Biochemist: The target is a bacterial methylated-DNA--protein-cysteine methyltransferase: MLYCQTIPSPVGLLTVAEENGRIVFIKFGKKPSGTPVDRETPLIAEAVRQLAAYFDGRLKTFDLPLEMSGTPFRMKTWEALKTIPYGETRSYGDIARQIGCPKAFRAVGMANHHNPISIVVPCHRVIGSDGSLTGYGGGLPVKVRLLELEKRYR

The starting minibinder is: MKYTLEELINLAYEKEFKNRKEFLKFLREFFKALKKEKLDEETKFRADAAIEYLLYFLEENKSTPFFSKEDVKEAKKLIKKMEKLIKK

Co-folded model of the target and the binder:
């Protein structure tokens, strides 16, 4: 059974979902209509607690069981995102090189955009090689807010 | 003009499509090549990355005069089919 909860946050509404004891998505905005059952499970409550601590600058490393699904390229990209430390950034090219596809930096950008578990899998930490902010699932203002938060509490 | 899957993968990273006919033709050729070949894991990964670039191109141009609504619908269907071939 897929369970979810929508919560307010400093960057707007967030919807946290879990299935079979693993977090399967964290997305900006309200829950999608249909399948997810609105329920604060113990795992969702813990994820919400960690998100609250993160926004307060009290948590720098998430400890949650995650379940992601995607193509091999997307999966490898998302795993590389997890290696970016709090308060640091990487370019799209850095990630492309790390995953063994140095020419595929635009594809990394698209995979980054499709990150199912926002914030916890830190796609906001990937920026242009010139420092520019491009493409983010929650929008550029959210990306700026998350990067400013991490810079402030580094 | 017949390209191998390897040639299509390499072209995808660098290809700048001039018009929607060229893009859709490339997608159809790429799909046909994927269907025909047995893929080892390295080739699957590189094809997967190429498909992600093609999706990037579609998303960057879907709201411009480059594509009609029908072109976007066809392109999305082909990309989904290709992703299914690779996921297995």
């Amino acid at each position: 059974m897929l369970y979810c909860q929508t919560i307010p946050s400093p960057v707007g509404l967030l919807t946290v979902a879990e299935e079979n004891g693993r977090i399967v998505f964290i997305k900006f905005g309200k829950k999608p209509s249909g399948t997810p059952v609105d329920r604060e499970t113990p795992l969702i409550a813990e994820a919400v607690r960690q998100l609250a601590a993160y926004f307060d600058g009290r948590l720098k490393t998430f400890d949650l069981p995650l379940e992601m699904s995607g193509t091999p390229f997307r999966m490898k990209t998302w795993e590389a995102l997890k290696t970016i430390p709090y308060g640091e950034t990487r370019s799209y090219g850095d990630i492309a090189r790390q995953i063994g596809c140095p020419k595929a930096f635009r594809a990394v950008g698209m995979a980054n955009h499709h990150n199912p578990i926002s914030i916890v899998v830190p796609c906001h930490r990937v920026i242009g090689s010139d420092g520019s902010l491009t493409g983010y699932g929650g929008g550029l203002p959210v990306k700026v807010r998350l990067l400013e938060l991490e810079k402030r509490y580094r | 003009m017949k390209y191998t899957l390897e040639e299509l993968i390499n072209l995808a990273y660098e290809k700048e499509f001039k018009n929607r006919k060229e893009f859709l033709k490339f997608l159809r050729e790429f799909f046909k090549a994927l269907k025909k070949e047995k893929l080892d894991e390295e080739t699957k990964f590189r094809a997967d990355a190429a498909i992600e670039y093609l999706l990037y191109f579609l998303e960057e141009n879907k709201s411009t005069p480059f594509f009609s609504k029908e072109d976007v619908k066809e392109a999305k269907k082909l990309i989904k089919k290709m992703e299914k071939l690779i996921k297995k």

Structural biologist: All the structures and effects on binding we discuss are computed, not measured.

Biochemist: Does D48K, in the binder's third helix, sacrifice binding strength?

Structural biologist: Yes, predicted strength falls. Asp48 hydrogen-bonds to the target's Thr71 and the backbone of Phe73, and rests against both. With lysine there is no reliable pose to inspect, though a long, positive side chain may suit this spot poorly. Asp48 stays.

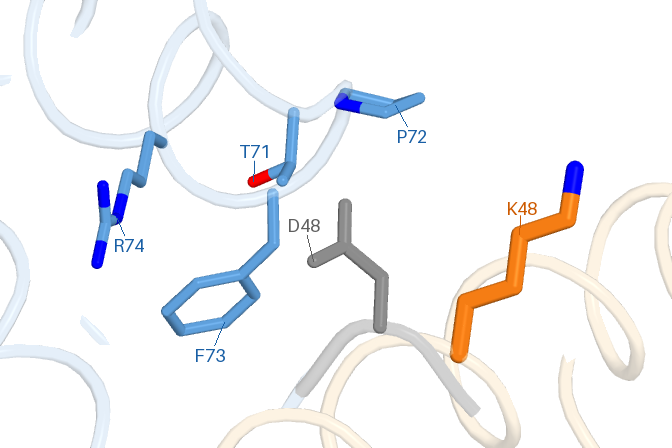
D48K beside the target's Thr71, Pro72, Phe73 and Arg74, with the old side chain gray, the new one orange and target residues blue. Dashes in these pictures mark polar contacts in a single prediction; the text follows the consensus of the predictions, so the two can differ.

Biochemist: What is the impact of D48E, which keeps the charge?

Structural biologist: Predicted binding strength decreases, and again the binder's placement is uncertain. Glutamate is just one methylene longer, so aspartate's hydrogen bonds to the target probably depend on its short reach. We keep the starting design.

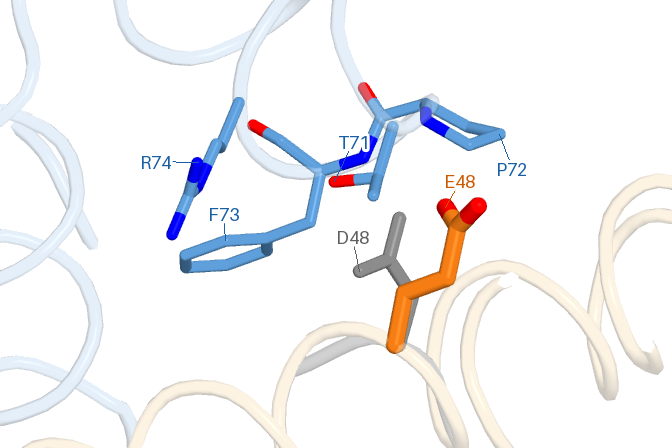
D48E laid onto the earlier design's pose, near the target's Thr71, Phe73 and Arg74.

Biochemist: Does K87M, in the fourth helix, loosen the binder's hold?

Structural biologist: No, the predicted hold becomes much firmer. Lys87 only grazes the target's Gly70 and Thr71, whereas methionine settles against both, and the binder's Ile86 now meets the target's Pro72. A flexible, uncharged side chain is probably easier to bury against this loop. This becomes the best design so far.

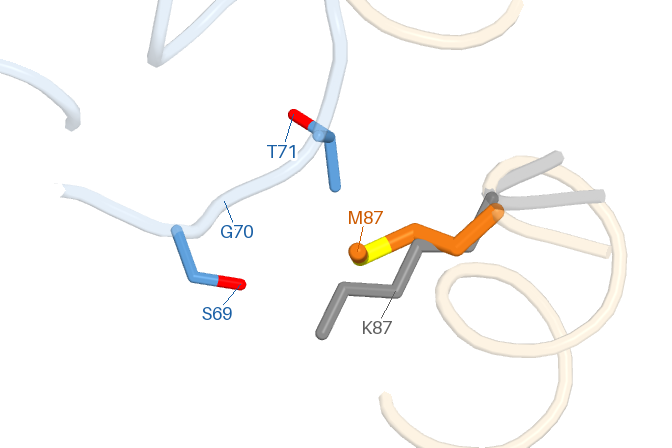
K87M with the target's Ser69, Gly70 and Thr71.

Biochemist: Does F45L, back in the third helix, cost any strength?

Structural biologist: No, predicted strength is about the same. Phe45 lies against the target's Pro72, Phe73, Lys76 and Cys101. Leucine gives up Pro72, but the binder's Lys44 picks it up and its Ala49 reaches Cys101, which may compensate. With no clear gain, Phe45 stays.

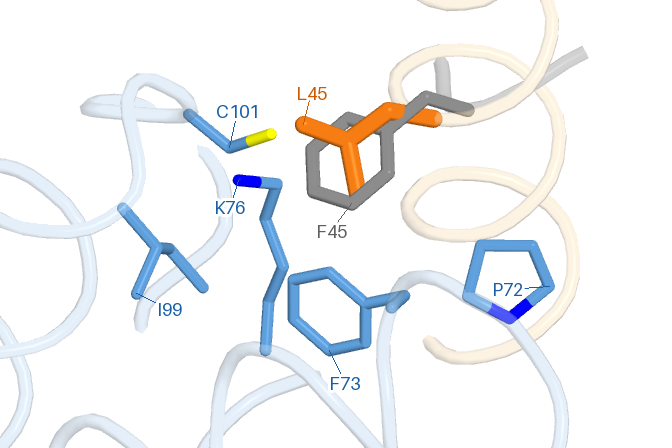
F45L among the target's Pro72, Phe73, Lys76, Ile99 and Cys101.

Biochemist: How does D48L affect binding strength?

Structural biologist: It decreases in the prediction. Leucine touches the target's Thr71 and Pro72 but cannot make aspartate's hydrogen bonds. The binder's Met87 shifts from Gly70 and Thr71 to Pro72, which Ile86 loses. Despite a new salt bridge from the binder's Glu16 to the target's Arg106, nonpolar bulk seems to unsettle the fit. We drop it.

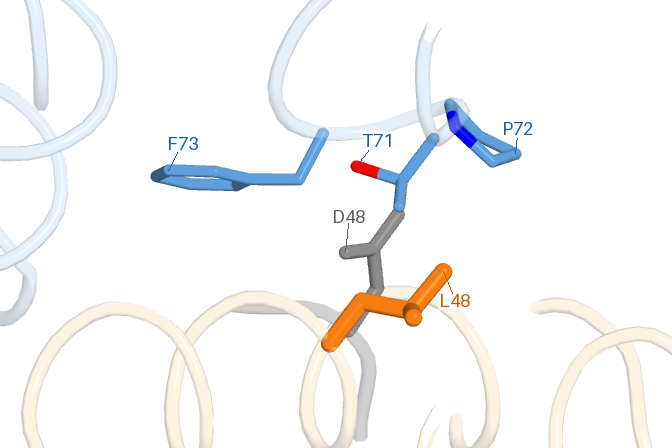
D48L next to the target's Thr71, Pro72 and Phe73.

Biochemist: Does E14K, in the first helix, reduce the hold?

Structural biologist: No, the modelled hold is essentially unaffected. Glu14 forms a salt bridge with the target's Lys103, while lysine finds no lasting partner. That bridge apparently contributes little, as is common for solvent-exposed charge pairs. Glu14 remains.

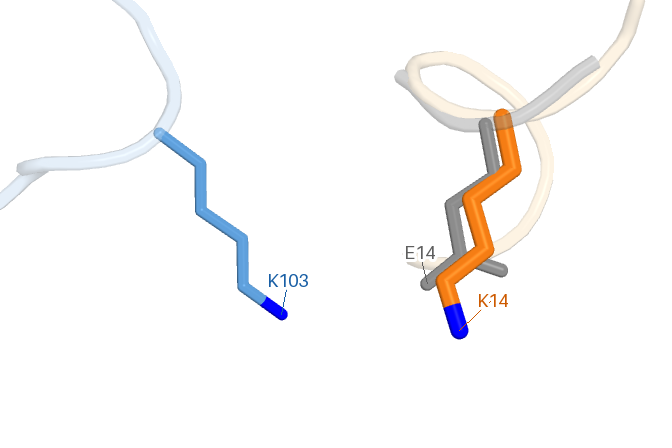
E14K and the target's Lys103.

Biochemist: Does Y56H, in the third helix, sacrifice strength?

Structural biologist: Yes, some predicted strength is lost. Both rings lie against the target's Arg106 and Met110, so the contacts alone don't explain it. Tyrosine's larger ring may cover those long side chains better, and we keep it.

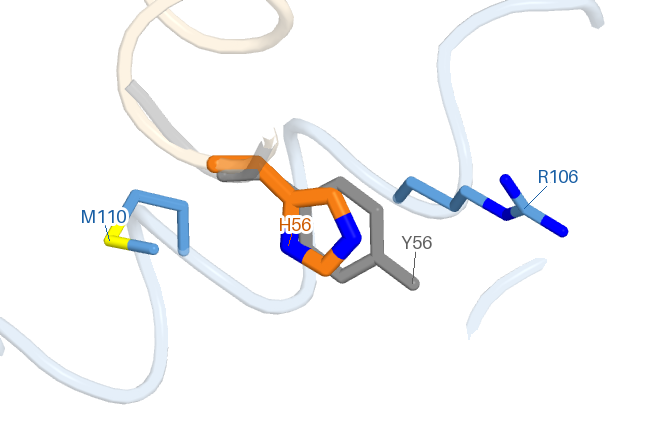
Y56H against the target's Arg106 and Met110.

Biochemist: What does A49G, in the same helix, do to binding?

Structural biologist: Binding is predicted to weaken. Alanine's methyl group sits against the target's Phe73, whereas glycine only brushes Phe73 and Ala107. Removing the methyl probably leaves a gap, and glycine also tends to destabilize helices. Ala49 stays.

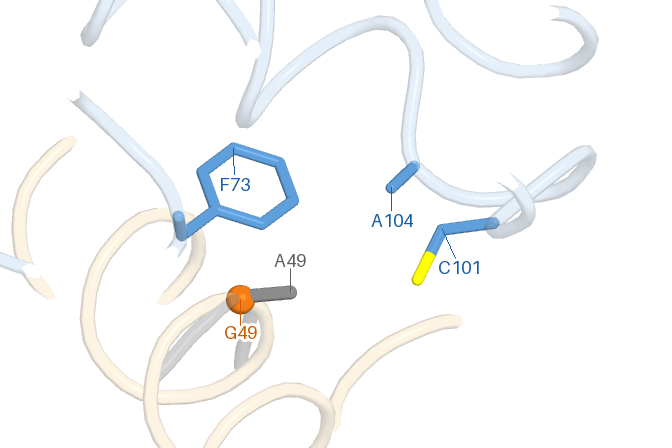
A49G near the target's Phe73, Cys101 and Ala104.

Biochemist: Does E52D, also in the third helix, weaken the hold?

Structural biologist: Yes, the predicted hold is greatly reduced. Glu52 nestles among the target's Phe73, Arg74, Ala107 and Met110, forming a salt bridge with Arg74 and a hydrogen bond to the backbone of Ala111. Aspartate keeps the packing and the bridge but loses that hydrogen bond. It seems too short, perhaps leaving a buried charge poorly satisfied. We keep glutamate.

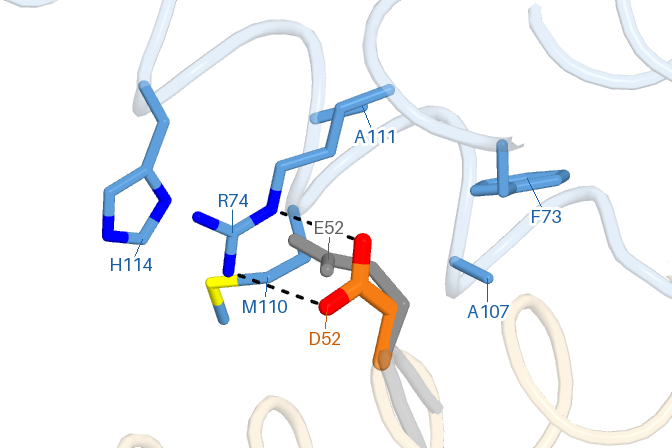
E52D among the target's Phe73, Arg74, Ala107, Met110 and Ala111.

Biochemist: Does Y13I, in the first helix, give up any strength?

Structural biologist: Yes, computed strength drops. In the best design so far, Tyr13 rests on the target's Lys103 and Ala104, while isoleucine reaches only Lys103. The shorter, branched side chain seems unable to span this loop, so Tyr13 stays.

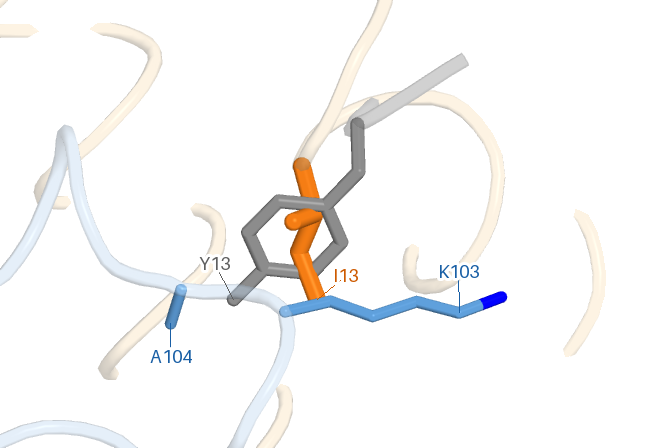
Y13I beside the target's Lys103 and Ala104.

Biochemist: What is the effect of M87F?

Structural biologist: Predicted binding strength decreases. Phenylalanine touches the target's Thr71 and Pro72 instead of Gly70 and Thr71. Elsewhere, the binder's Leu55 loses the target's Met110, Tyr56 loses Arg106, and Glu83 loses Thr71. The rigid ring may nudge the binder out of position, suggesting that shape matters here as well as hydrophobicity. Met87 is retained.

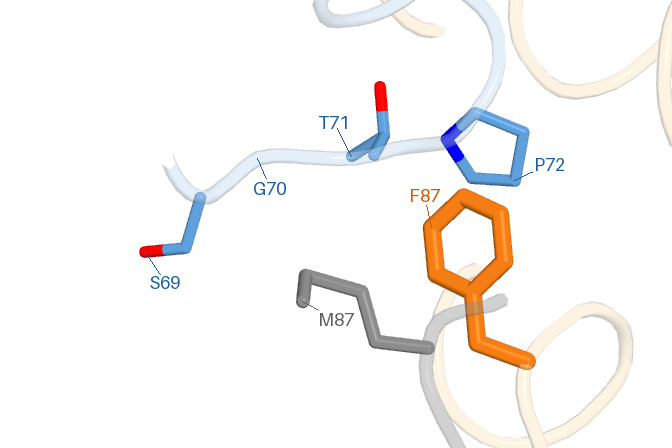
M87F along the target's Ser69, Gly70, Thr71 and Pro72.

Biochemist: Does D48S reduce how well the binder holds on?

Structural biologist: No, the hold is predicted to be far firmer. Serine gives up aspartate's hydrogen bond to the target's Thr71 and its packing against Phe73, but still touches Thr71 and bonds to the Phe73 backbone. The binder's Tyr56 also gains a hydrogen bond to the target's Arg106. Since lysine, glutamate and leucine all fare worse than aspartate, I infer a tight site where a small, neutral, polar group fits best. D48S joins K87M in the best design so far.

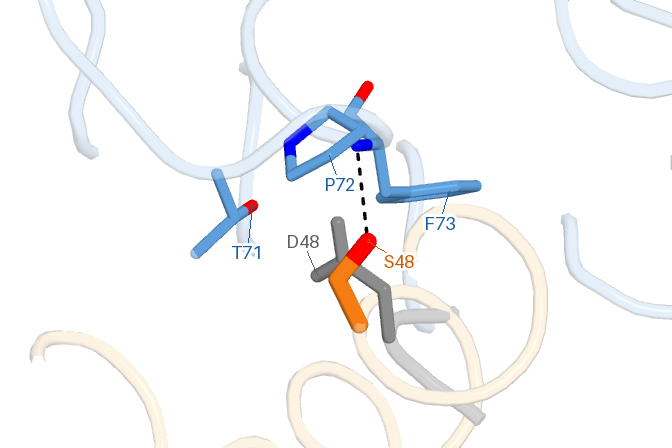
D48S with the target's Thr71, Pro72 and Phe73.

Biochemist: Does E52A sacrifice binding strength?

Structural biologist: Yes, predicted strength declines. Alanine still touches the target's Phe73 and Ala107, but loses Arg74, Met110 and Ala111, including the salt bridge and backbone hydrogen bond. As with aspartate, reach appears to matter. Glu52 stays.

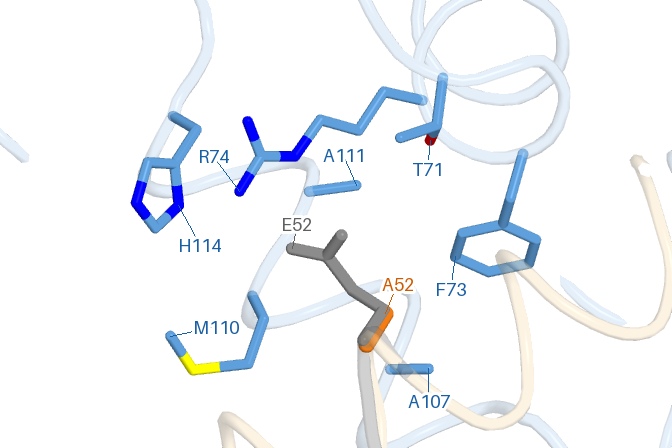
E52A near the target's Phe73, Arg74, Ala107, Met110 and Ala111.

Biochemist: How does R46F, in the third helix, change binding?

Structural biologist: Predicted strength is practically unchanged. Arg46 has no persistent contact with the target, while phenylalanine reaches its Cys101. That added contact is probably too peripheral to matter, and we don't carry it forward.

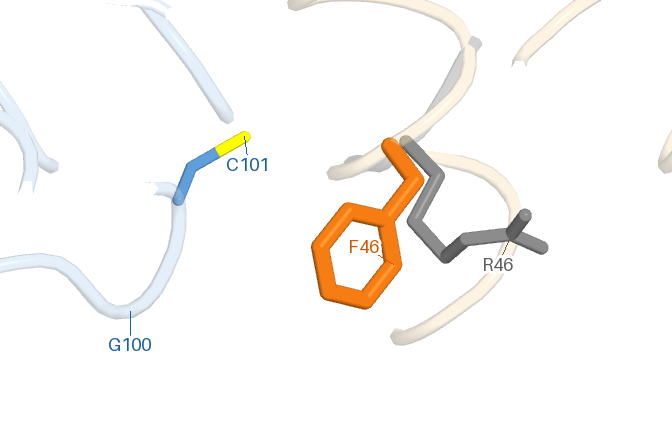
R46F beside the target's Gly100 and Cys101.

Biochemist: Does E52Q loosen the hold?

Structural biologist: Yes, the modelled hold is reduced. Glutamine lies against the same target residues as glutamate, but the salt bridge to Arg74 becomes a hydrogen bond, and the bond to the Ala111 backbone disappears. Together with aspartate and alanine, this suggests the site needs both length and negative charge. We keep Glu52.

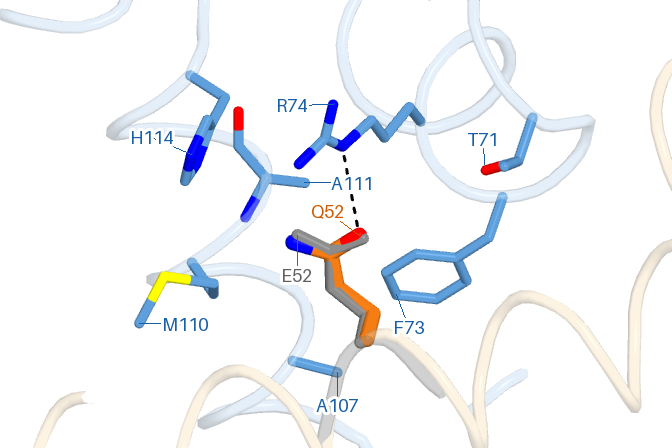
E52Q among the target's Phe73, Arg74, Ala107, Met110 and Ala111.

Biochemist: Which design is best overall?

Structural biologist: The one carrying D48S/K87M, which has a confidently modelled interface and is predicted to bind far better than the start. Its sequence is: MKYTLEELINLAYEKEFKNRKEFLKFLREFFKALKKEKLDEETKFRASAAIEYLLYFLEENKSTPFFSKEDVKEAKKLIKKMEKLIMK

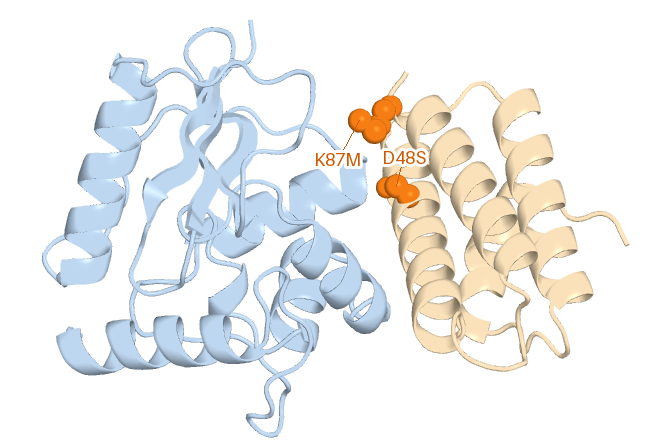
The final complex, with the target pale blue, the binder pale orange and the side chains changed by D48S/K87M as orange spheres.

Biochemist: So what does this target want from a binder?

Structural biologist: The predictions favor an interface built around the binder's third helix. Position 52 needs glutamate, reaching the target's Arg74 and the Ala111 backbone. Position 48 does best with a small, neutral hydrogen-bonding side chain, serine, at the Phe73 backbone. Alanine at 49 and phenylalanine or leucine at 45 cover the target's Phe73, while tyrosine at 56 lies over Arg106 and Met110.

On the flanks, they favor a flexible, nonpolar methionine at binder position 87 against the target's Gly70 and Thr71, and tyrosine at 13 against Ala104. The mutations at 14 and 46 make little predicted difference. They argue against long or bulky residues at 48, shortening or neutralizing 52, glycine at 49, the smaller histidine at 56 or isoleucine at 13, and either lysine or a rigid ring at 87.